Antibody Fv variants against a gamma-butyrobetaine hydroxylase-like domain

The starting design was an antibody Fv seated across the strands and loops of a gamma-butyrobetaine hydroxylase-like N-terminal domain-containing protein from Pseudomonadota. All structures and outcomes were computed rather than measured, so read every effect on binding as a prediction.

Target: MARPWPETLDFSSADKRLHVRFDDGQAFEIPFETLRVESPSAEVQGHGPGEKKMVTGKKNVGVRAAEPVGRYAVRILFDDGHDSGLFTWDYLYALGEAAR

Starting design: VH: EVQLVQSGAEVKKPGASVKVSCKASGYIFLYLYMHWVRQAPGQGLEWIGGIIPVNGKAIYRRKFQGRVTMTADTSTSTVYMELSSLRSEDTAVYYCARDRGPGFKYWGQGTLVTVSS VL: DVQVTQSPSSLSASVGDRVTITCRSSQSLQHSDGIYALSWYLHKPGKAPQLLIYEASNRASGVPDRFSGSGSGTDFTLTISSLQPEDFATYYCMQGLESPDTFGQGTKVEIK

Computed backbone of the complex, before any changes:
């Protein structure tokens, strides 16, 4: 099964959304709040089933930077100090689909 | 659709340096490697290295370490490969290619670099 | 470094023939998510290489269905089910699991 692969990845501070297009032609706009709330970090997801934490108060969260990690992911550094989430291309695709 | 356009052919003497450019149409993808691959006459494809444009992090094949430098200018959507201390065996067509790990989907048209006395 | 070795180095074939090219790597090319980091390229003189197959078996967009990839672990195969005049070229496999990315030595497919 082919994995989705990004062609563009643009963190827009103006509209507080990640604009991503994948090589299957799909394009998504993912709010920074959604990225922060659904961050794939132990802080948010926990270490087992049912451990996910409700993250609130992030409507206006910004992204300070994004750091590539290997060939398959980006670490997103939020302006609230959260930087422990490693967003794989697969995970971004799943978040984009869910946000439709 | 992504297009990669490379600078024109170069003729150099041994010991010189060459800098080849690769410009992406509209946007350069900041978070994936742009790779460089060459083919010398009568030889196969050879990976040289790659650069991630957003932070300038580059990886080089050990054989080229110390002679190759890759840079990116995100404002012009262009990456560069500079190869120094040229030898006759560096005569090759040099390609840039965009990472689609594990494969390169988009390629530049190639730049012939000829090293001759 | 992960080495990949192609077989054969060259072959002669006629239009309509079934052609099979193999690629063997020095270690498994399976990524932790179960996908194989092996791609196939077609290369003609004076043109850029063209991606045919990625992730061992996925056909790139625009590639005719006569091209197929298969294999797992260390052994991979490119098959051309019915060779066409435009398929006379040199074919390369490449592993992309570990840096440095490495190409096989190439297989030249020539008209008989």
């Amino acid at each position: 099964m082919a994995r989705p692969w990004p062609e563009t990845l643009d963190f827009s501070s103006a509209d507080k959304r990640l604009h991503v297009r994948f090589d299957d032609g799909q394009a998504f706009e993912i709010p920074f709040e959604t990225l922060r709330v659904e961050s794939p970090s132990a802080e948010v997801q926990g270490h087992g089933p049912g451990e996910k934490k409700m993250v609130t108060g992030k409507k206006n969260v910004g992204v300070r930077a994004a750091e590539p990690v290997g060939r398959y992911a980006v670490r997103i550094l939020f302006d609230d100090g959260h930087d422990s989430g490693l967003f794989t291309w697969d995970y971004l695709y799943a978040l984009g689909e869910a946000a439709r | 659709e992504v297009q990669l356009v490379q600078s024109g052919a170069e003729v150099k003497k041994p010991g010189a340096s060459v800098k080849v450019s690769c410009k992406a149409s509209g946007y350069i993808f900041l978070y994936l490697y742009m790779h460089w691959v060459r083919q010398a006459p009568g030889q196969g494809l050879e990976w040289i290295g790659g650069i991630i444009p957003v932070n300038g992090k580059a990886i080089y094949r050990r054989k080229f370490q110390g002679r190759v430098t890759m840079t990116a200018d995100t404002s012009t959507s262009t990456v560069y490969m500079e190869l120094s201390s040229l030898r006759s065996e560096d005569t090759a067509v040099y390609y840039c290619a965009r990472d689609r790990g594990p494969g390169f989907k988009y390629w530049g048209q190639g730049t012939l670099v000829t090293v001759s006395s | 470094d992960v080495q990949v070795t192609q077989s054969p180095s060259s072959l002669s074939a006629s239009v309509g023939d079934r052609v099979t090219i193999t690629c063997r790597s020095s270690q498994s090319l399976q990524h932790s998510d179960g996908i194989y980091a092996l791609s196939w390229y077609l290369h003609k003189p004076g043109k850029a290489p063209q991606l045919l197959i990625y992730e061992a078996s996925n056909r790139a967009s625009g590639v005719p269905d006569r091209f197929s990839g298969s294999g797992s672990g260390t052994d991979f195969t490119l098959t051309i089910s019915s060779l066409q005049p435009e398929d006379f070229a040199t074919y390369y496999c490449m592993q992309g699991l570990e840096s440095p990315d490495t190409f096989g030595q190439g297989t030249k497919v020539e008209i008989k």

Numbering runs sequentially along each chain, not by an antibody scheme. Binder residues are marked VH or VL, and unmarked residues belong to the target.

In CDR-H1, VH Tyr31 lay against the target's Leu9, Phe11, Ala66 and Pro68, while VH Leu32 met Trp5, Pro6 and Trp89. In CDR-H3, VH Arg98 hydrogen-bonded to the Glu7 backbone, VH Asp99 paired with Arg71, and VH Arg100 paired with Asp23. The light chain added salt bridges from VL Asp33 and VL Glu55 to Arg3, and from VL Asp101 to Arg71. Each round was compared with the working design, meaning the best one up to that point.

Round 1. VH Tyr31→Trp, VH Asp99→Glu and VH Arg100→Met together gave a large predicted loss. The original residues had supplied a hydrophobic contact patch and two salt bridges. The variant could not be placed reliably on the target, so its contacts were unknown, and no single edit could be blamed.

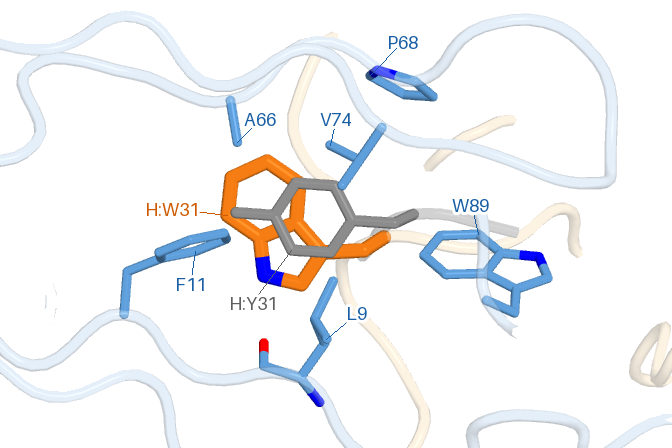
VH Tyr31→Trp overlaid on the earlier pose, with the old side chain gray, the new one orange, and target residues including Leu9, Phe11 and Pro68 blue. These views use one predicted model apiece and draw its polar contacts as dashes; the text counts only contacts that most of the models share.

Round 2. VH Arg98→Tyr made the Fv less likely to bind, by the model. Arginine had donated a hydrogen bond to the Glu7 backbone, whereas tyrosine found no lasting partner. The rigid ring probably could not follow the same path. The starting sequence remained the working design.

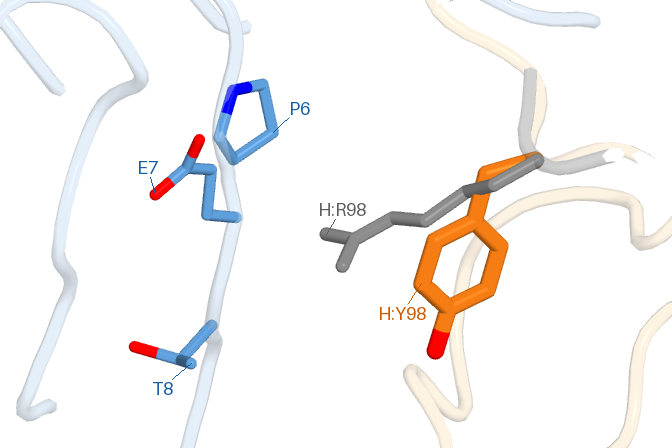
VH Arg98→Tyr beside target Pro6, Glu7 and Thr8.

Round 3. VH Ile28→Leu produced a predicted gain and was carried forward. Neither side chain held a steady contact with the target, so the effect was presumably indirect, perhaps a change in loop shape on removing a beta-branched residue. Next door, VH Tyr27 gained hydrogen bonds to Asp10 and the Leu9 backbone, plus packing against Asp10. Meanwhile VH Tyr33 left Arg71, VH Val54 left Pro68, and VH Asp99 lost its backbone hydrogen bond to Trp5.

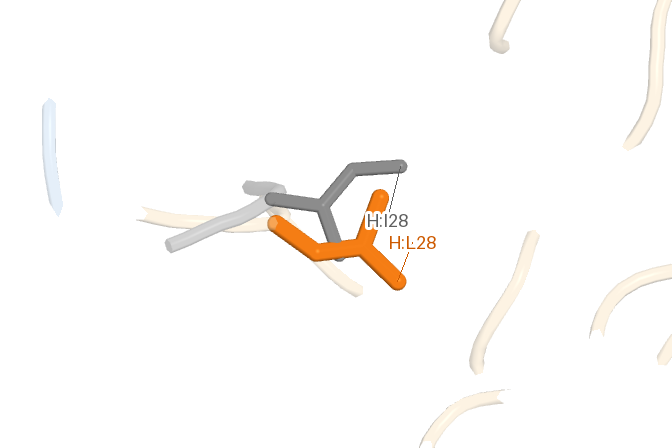
VH Ile28→Leu, with no target residue near enough to draw.

Round 4. With VH Arg100→Tyr, the Fv was expected to be a weaker binder, and the edit was dropped. Tyrosine still lay against Trp5, and it both touched and hydrogen-bonded to Asp23. However, the salt bridge to Asp23 was gone, suggesting that a neutral hydroxyl was a poor substitute for a positive charge.

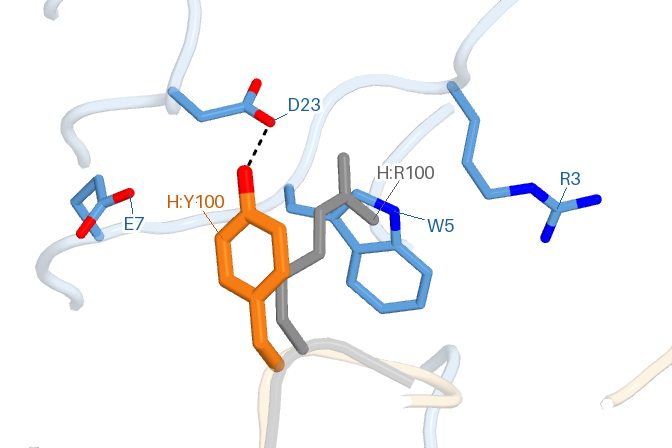
VH Arg100→Tyr among target Arg3, Trp5, Glu7 and Asp23.

Round 5. VH Arg98→Ile led to a predicted loss and was not kept. In the working design, this arginine formed a salt bridge with Glu7 and hydrogen bonds to the Pro6 and Glu7 backbones. Short, nonpolar isoleucine could do neither and made no stable contact. VH Tyr27 also lost its hold on Leu9 and Asp10, although VH Tyr33 and VH Val54 recovered their packing.

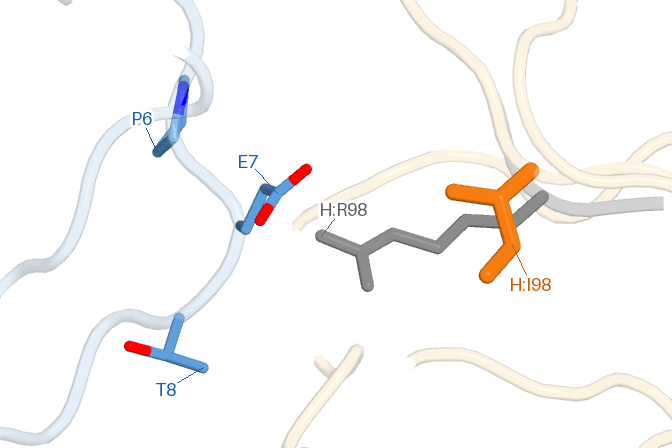
VH Arg98→Ile near target Pro6, Glu7 and Thr8.

Round 6. After VH Phe29→Asn, the Fv was more likely to bind, by the model, and this became the working design. Phenylalanine had rested along Pro6 through Leu9, while asparagine hydrogen-bonded to the Pro6 backbone. The three contacts lost in round 3 returned, though VH Tyr27 released Asp10 and VH Leu32 moved off Arg71. A small amide may have suited this exposed backbone better than a bulky ring, letting neighboring residues settle in.

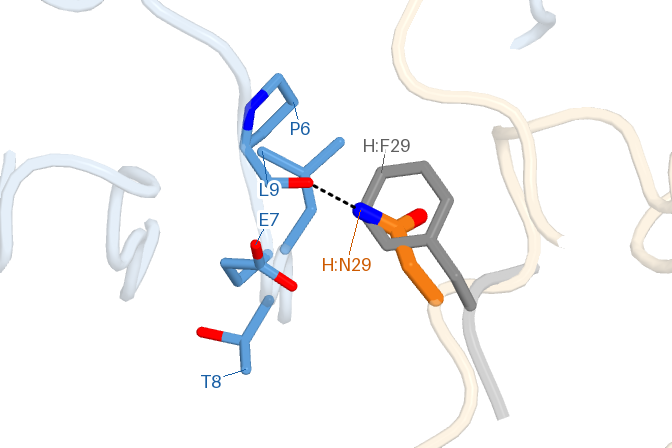
VH Phe29→Asn alongside target Pro6, Glu7, Thr8 and Leu9.

Round 7. VH Phe104→Tyr left predicted binding about the same and was not adopted. Both rings only grazed Arg71, so the added hydroxyl apparently had little to do. Elsewhere, VH Tyr31 picked up packing against Pro68.

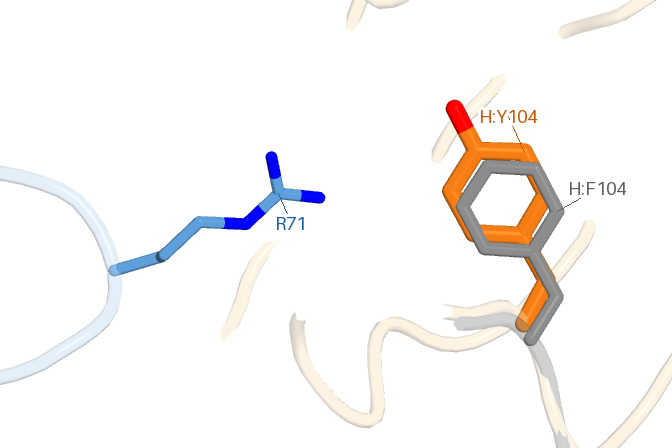
VH Phe104→Tyr with target Arg71.

Round 8. VH Arg100→Phe came out as a predicted loss, so arginine stayed. The ring lay against Trp5 and Asp23 but gave up the Asp23 salt bridge and a hydrogen bond to the Arg3 backbone. As with tyrosine, aromatic packing seemed unable to make up for the missing charge.

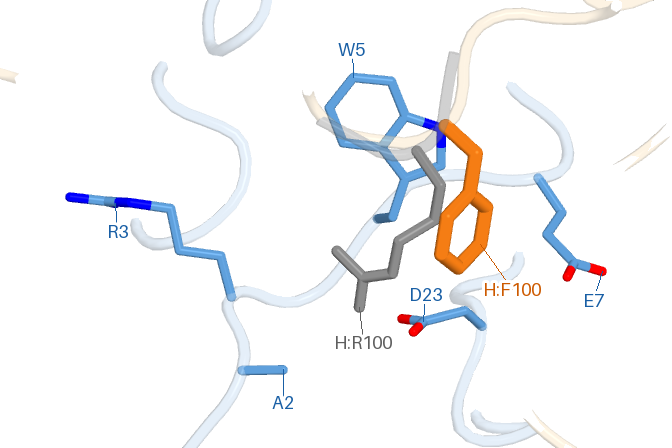
VH Arg100→Phe with target residues including Arg3, Trp5 and Asp23.

Round 9. VH Leu32→Trp made the Fv much less likely to bind, by the model, and was discarded. Leucine had fitted against Trp5, Pro6 and Trp89. The indole kept Trp5 but otherwise lay toward Pro68, Gly70 and Arg71. Although VH Asn29 gained contacts, VH Tyr27 lost its bond to Leu9, VH Tyr31 left Val74, and VH Tyr33 left Arg71. The larger side chain probably did not fit leucine's niche and shifted the loop.

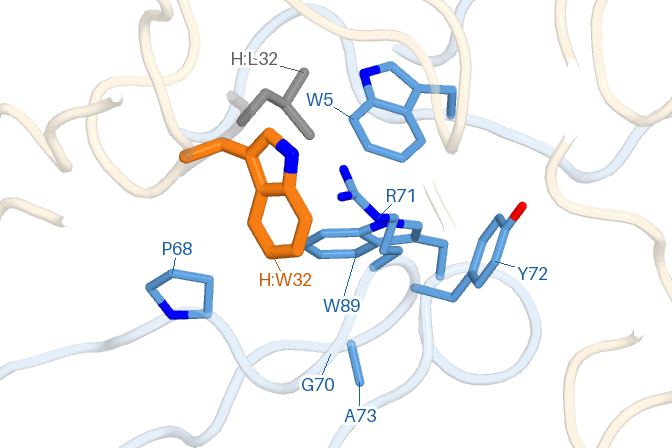
VH Leu32→Trp with target residues including Trp5, Pro68, Arg71 and Trp89.

Round 10. Combining VH Ile52→Tyr, VH Gly101→Tyr and VL Glu55→Asp gave a predicted gain, and all three entered the working design. VH Tyr52 covered Pro68, as isoleucine had. VH Tyr101 packed against Trp5 and Arg71, which glycine had scarcely reached. The shorter VL Asp55 lost glutamate's contacts with Ala2 and Arg3, including a salt bridge. Elsewhere, VH Tyr27 regained Asp10, VH Asn29 bonded to the Glu7 backbone, and VL Asp33 no longer sat near the like-charged Asp90, while VL Tyr54 and VL Asn58 came off Ala2. A new ring beside an indole and a guanidinium group was a plausible benefit, but none of these edits was tested alone.

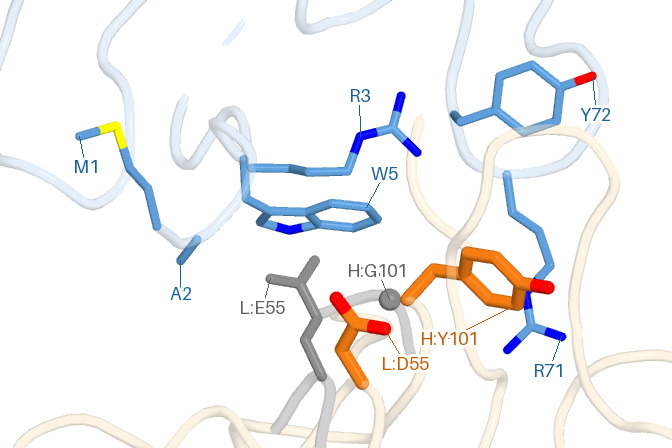
VH Gly101→Tyr and VL Glu55→Asp with target residues including Ala2, Arg3, Trp5 and Arg71.

Round 11. With VH Leu32→Met, VH Asp99→Phe and VL Asp101→Gln, the Fv was expected to be a far weaker binder, and the set was dropped. No dependable bound arrangement emerged. Leucine had touched Trp5, and both aspartates had formed salt bridges with Arg71. Removing both charges was a likely cause, though the three effects could not be separated.

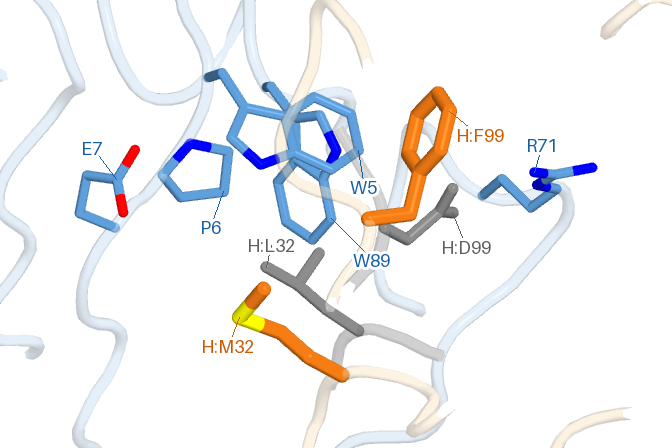
VH Leu32→Met and VH Asp99→Phe overlaid on the earlier pose, with target Trp5, Pro6, Glu7, Arg71 and Trp89.

Round 12. VH His35→Tyr caused a large predicted loss, so histidine was retained. Histidine had only brushed Arg71, whereas tyrosine packed against it and formed a hydrogen bond. VH Tyr27 lost its Asp10 contacts, but that had also happened alongside the predicted gain in round 6. The contacts therefore did not explain the size of this drop.

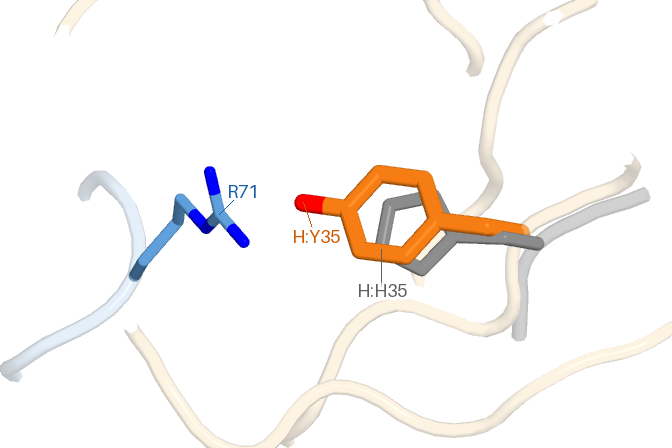
VH His35→Tyr beside target Arg71.

Round 13. VH Arg100→Asn left the Fv far less likely to bind, by the model, and was set aside. Asparagine touched Trp5 and hydrogen-bonded to it, but the links to Asp23 and the Arg3 backbone disappeared. It probably lacked both the reach and the charge to span those three residues.

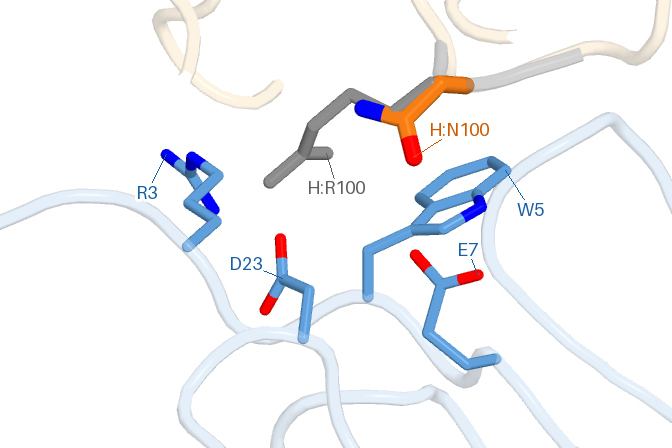
VH Arg100→Asn among target Arg3, Trp5, Glu7 and Asp23.

Round 14. VH Tyr52→Phe made no appreciable difference to predicted binding, and the working design kept tyrosine. Either ring covered Pro68, suggesting that the hydroxyl was dispensable. New hydrogen bonds from VH His35 to Arg71 and from the VL Asp33 backbone to Arg3 brought no evident advantage.

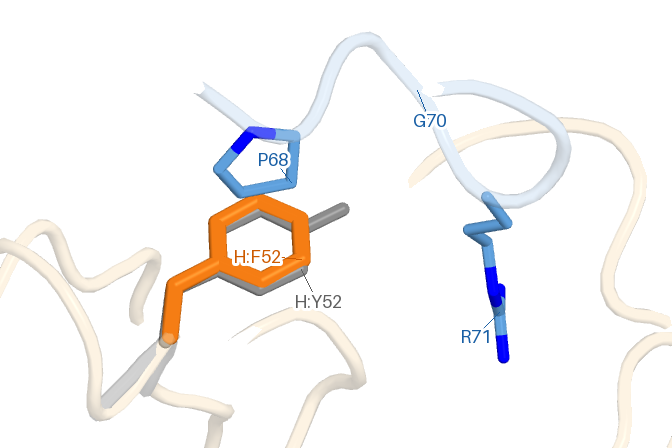
VH Tyr52→Phe near target Pro68, Gly70 and Arg71.

Round 15. The VL Asn58→Tyr variant was expected to bind about as well as the working design and was not taken forward. Asparagine had hardly reached Ala2, while tyrosine lay against Met1 and Ala2 and hydrogen-bonded to the Met1 backbone. Chain ends are often mobile, which may be why these contacts counted for little.

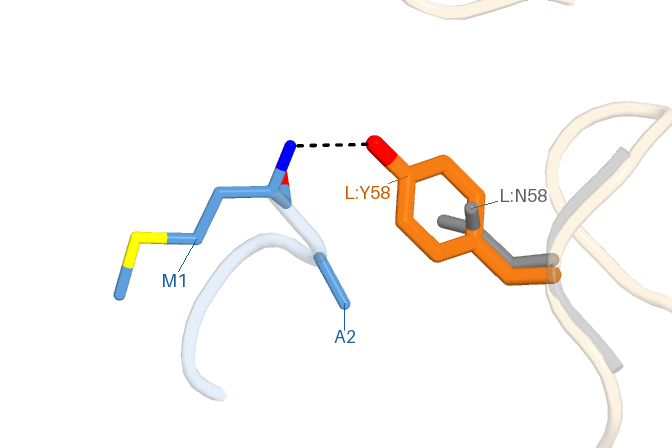
VL Asn58→Tyr beside target Met1 and Ala2.

The best design overall was the one from round 10, carrying VH Ile28→Leu, VH Phe29→Asn, VH Ile52→Tyr, VH Gly101→Tyr and VL Glu55→Asp. It was expected to be a much stronger binder than the start, and its interface was modeled with confidence.

Final design: VH: EVQLVQSGAEVKKPGASVKVSCKASGYLNLYLYMHWVRQAPGQGLEWIGGIYPVNGKAIYRRKFQGRVTMTADTSTSTVYMELSSLRSEDTAVYYCARDRYPGFKYWGQGTLVTVSS VL: DVQVTQSPSSLSASVGDRVTITCRSSQSLQHSDGIYALSWYLHKPGKAPQLLIYDASNRASGVPDRFSGSGSGTDFTLTISSLQPEDFATYYCMQGLESPDTFGQGTKVEIK

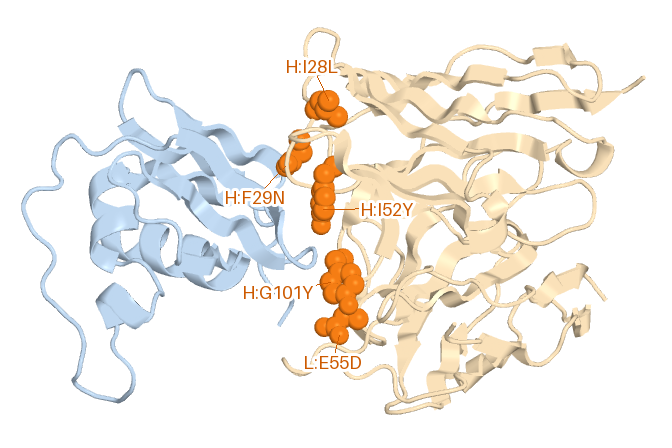
The whole final complex, with the target pale blue, the binder pale orange, and side chains that differ from the start shown as orange spheres.

For this target, the predictions favored matched charges around CDR-H3: arginine at VH 98 for Glu7, and arginine at VH 100 to reach Asp23, Trp5 and the Arg3 backbone. Every replacement tried at either position gave a predicted loss. The best design also held Arg71 between VH Asp99 and VL Asp101, although those acids were only edited in combinations, and it paired VL Asp33 with Arg3.

Along the target's Trp5 to Asp10 stretch, the model preferred leucine at VH 28, a small hydrogen-bonding asparagine at VH 29 and a compact leucine at VH 32, with VH Tyr27 bonding to Leu9 and Asp10. Aromatic packing came from VH Tyr31 on the patch around Phe11, either tyrosine or phenylalanine at VH 52 over Pro68, and VH Tyr101 against Trp5 and Arg71, though their individual contributions were not isolated.

The predictions argued against trading the CDR-H3 arginines for neutral side chains, and against tryptophan at VH 32 or tyrosine at VH 35, even where those made new contacts. An extra hydroxyl at VH 104 or a ring at VL 58 reaching for the target's N-terminus offered no clear predicted gain.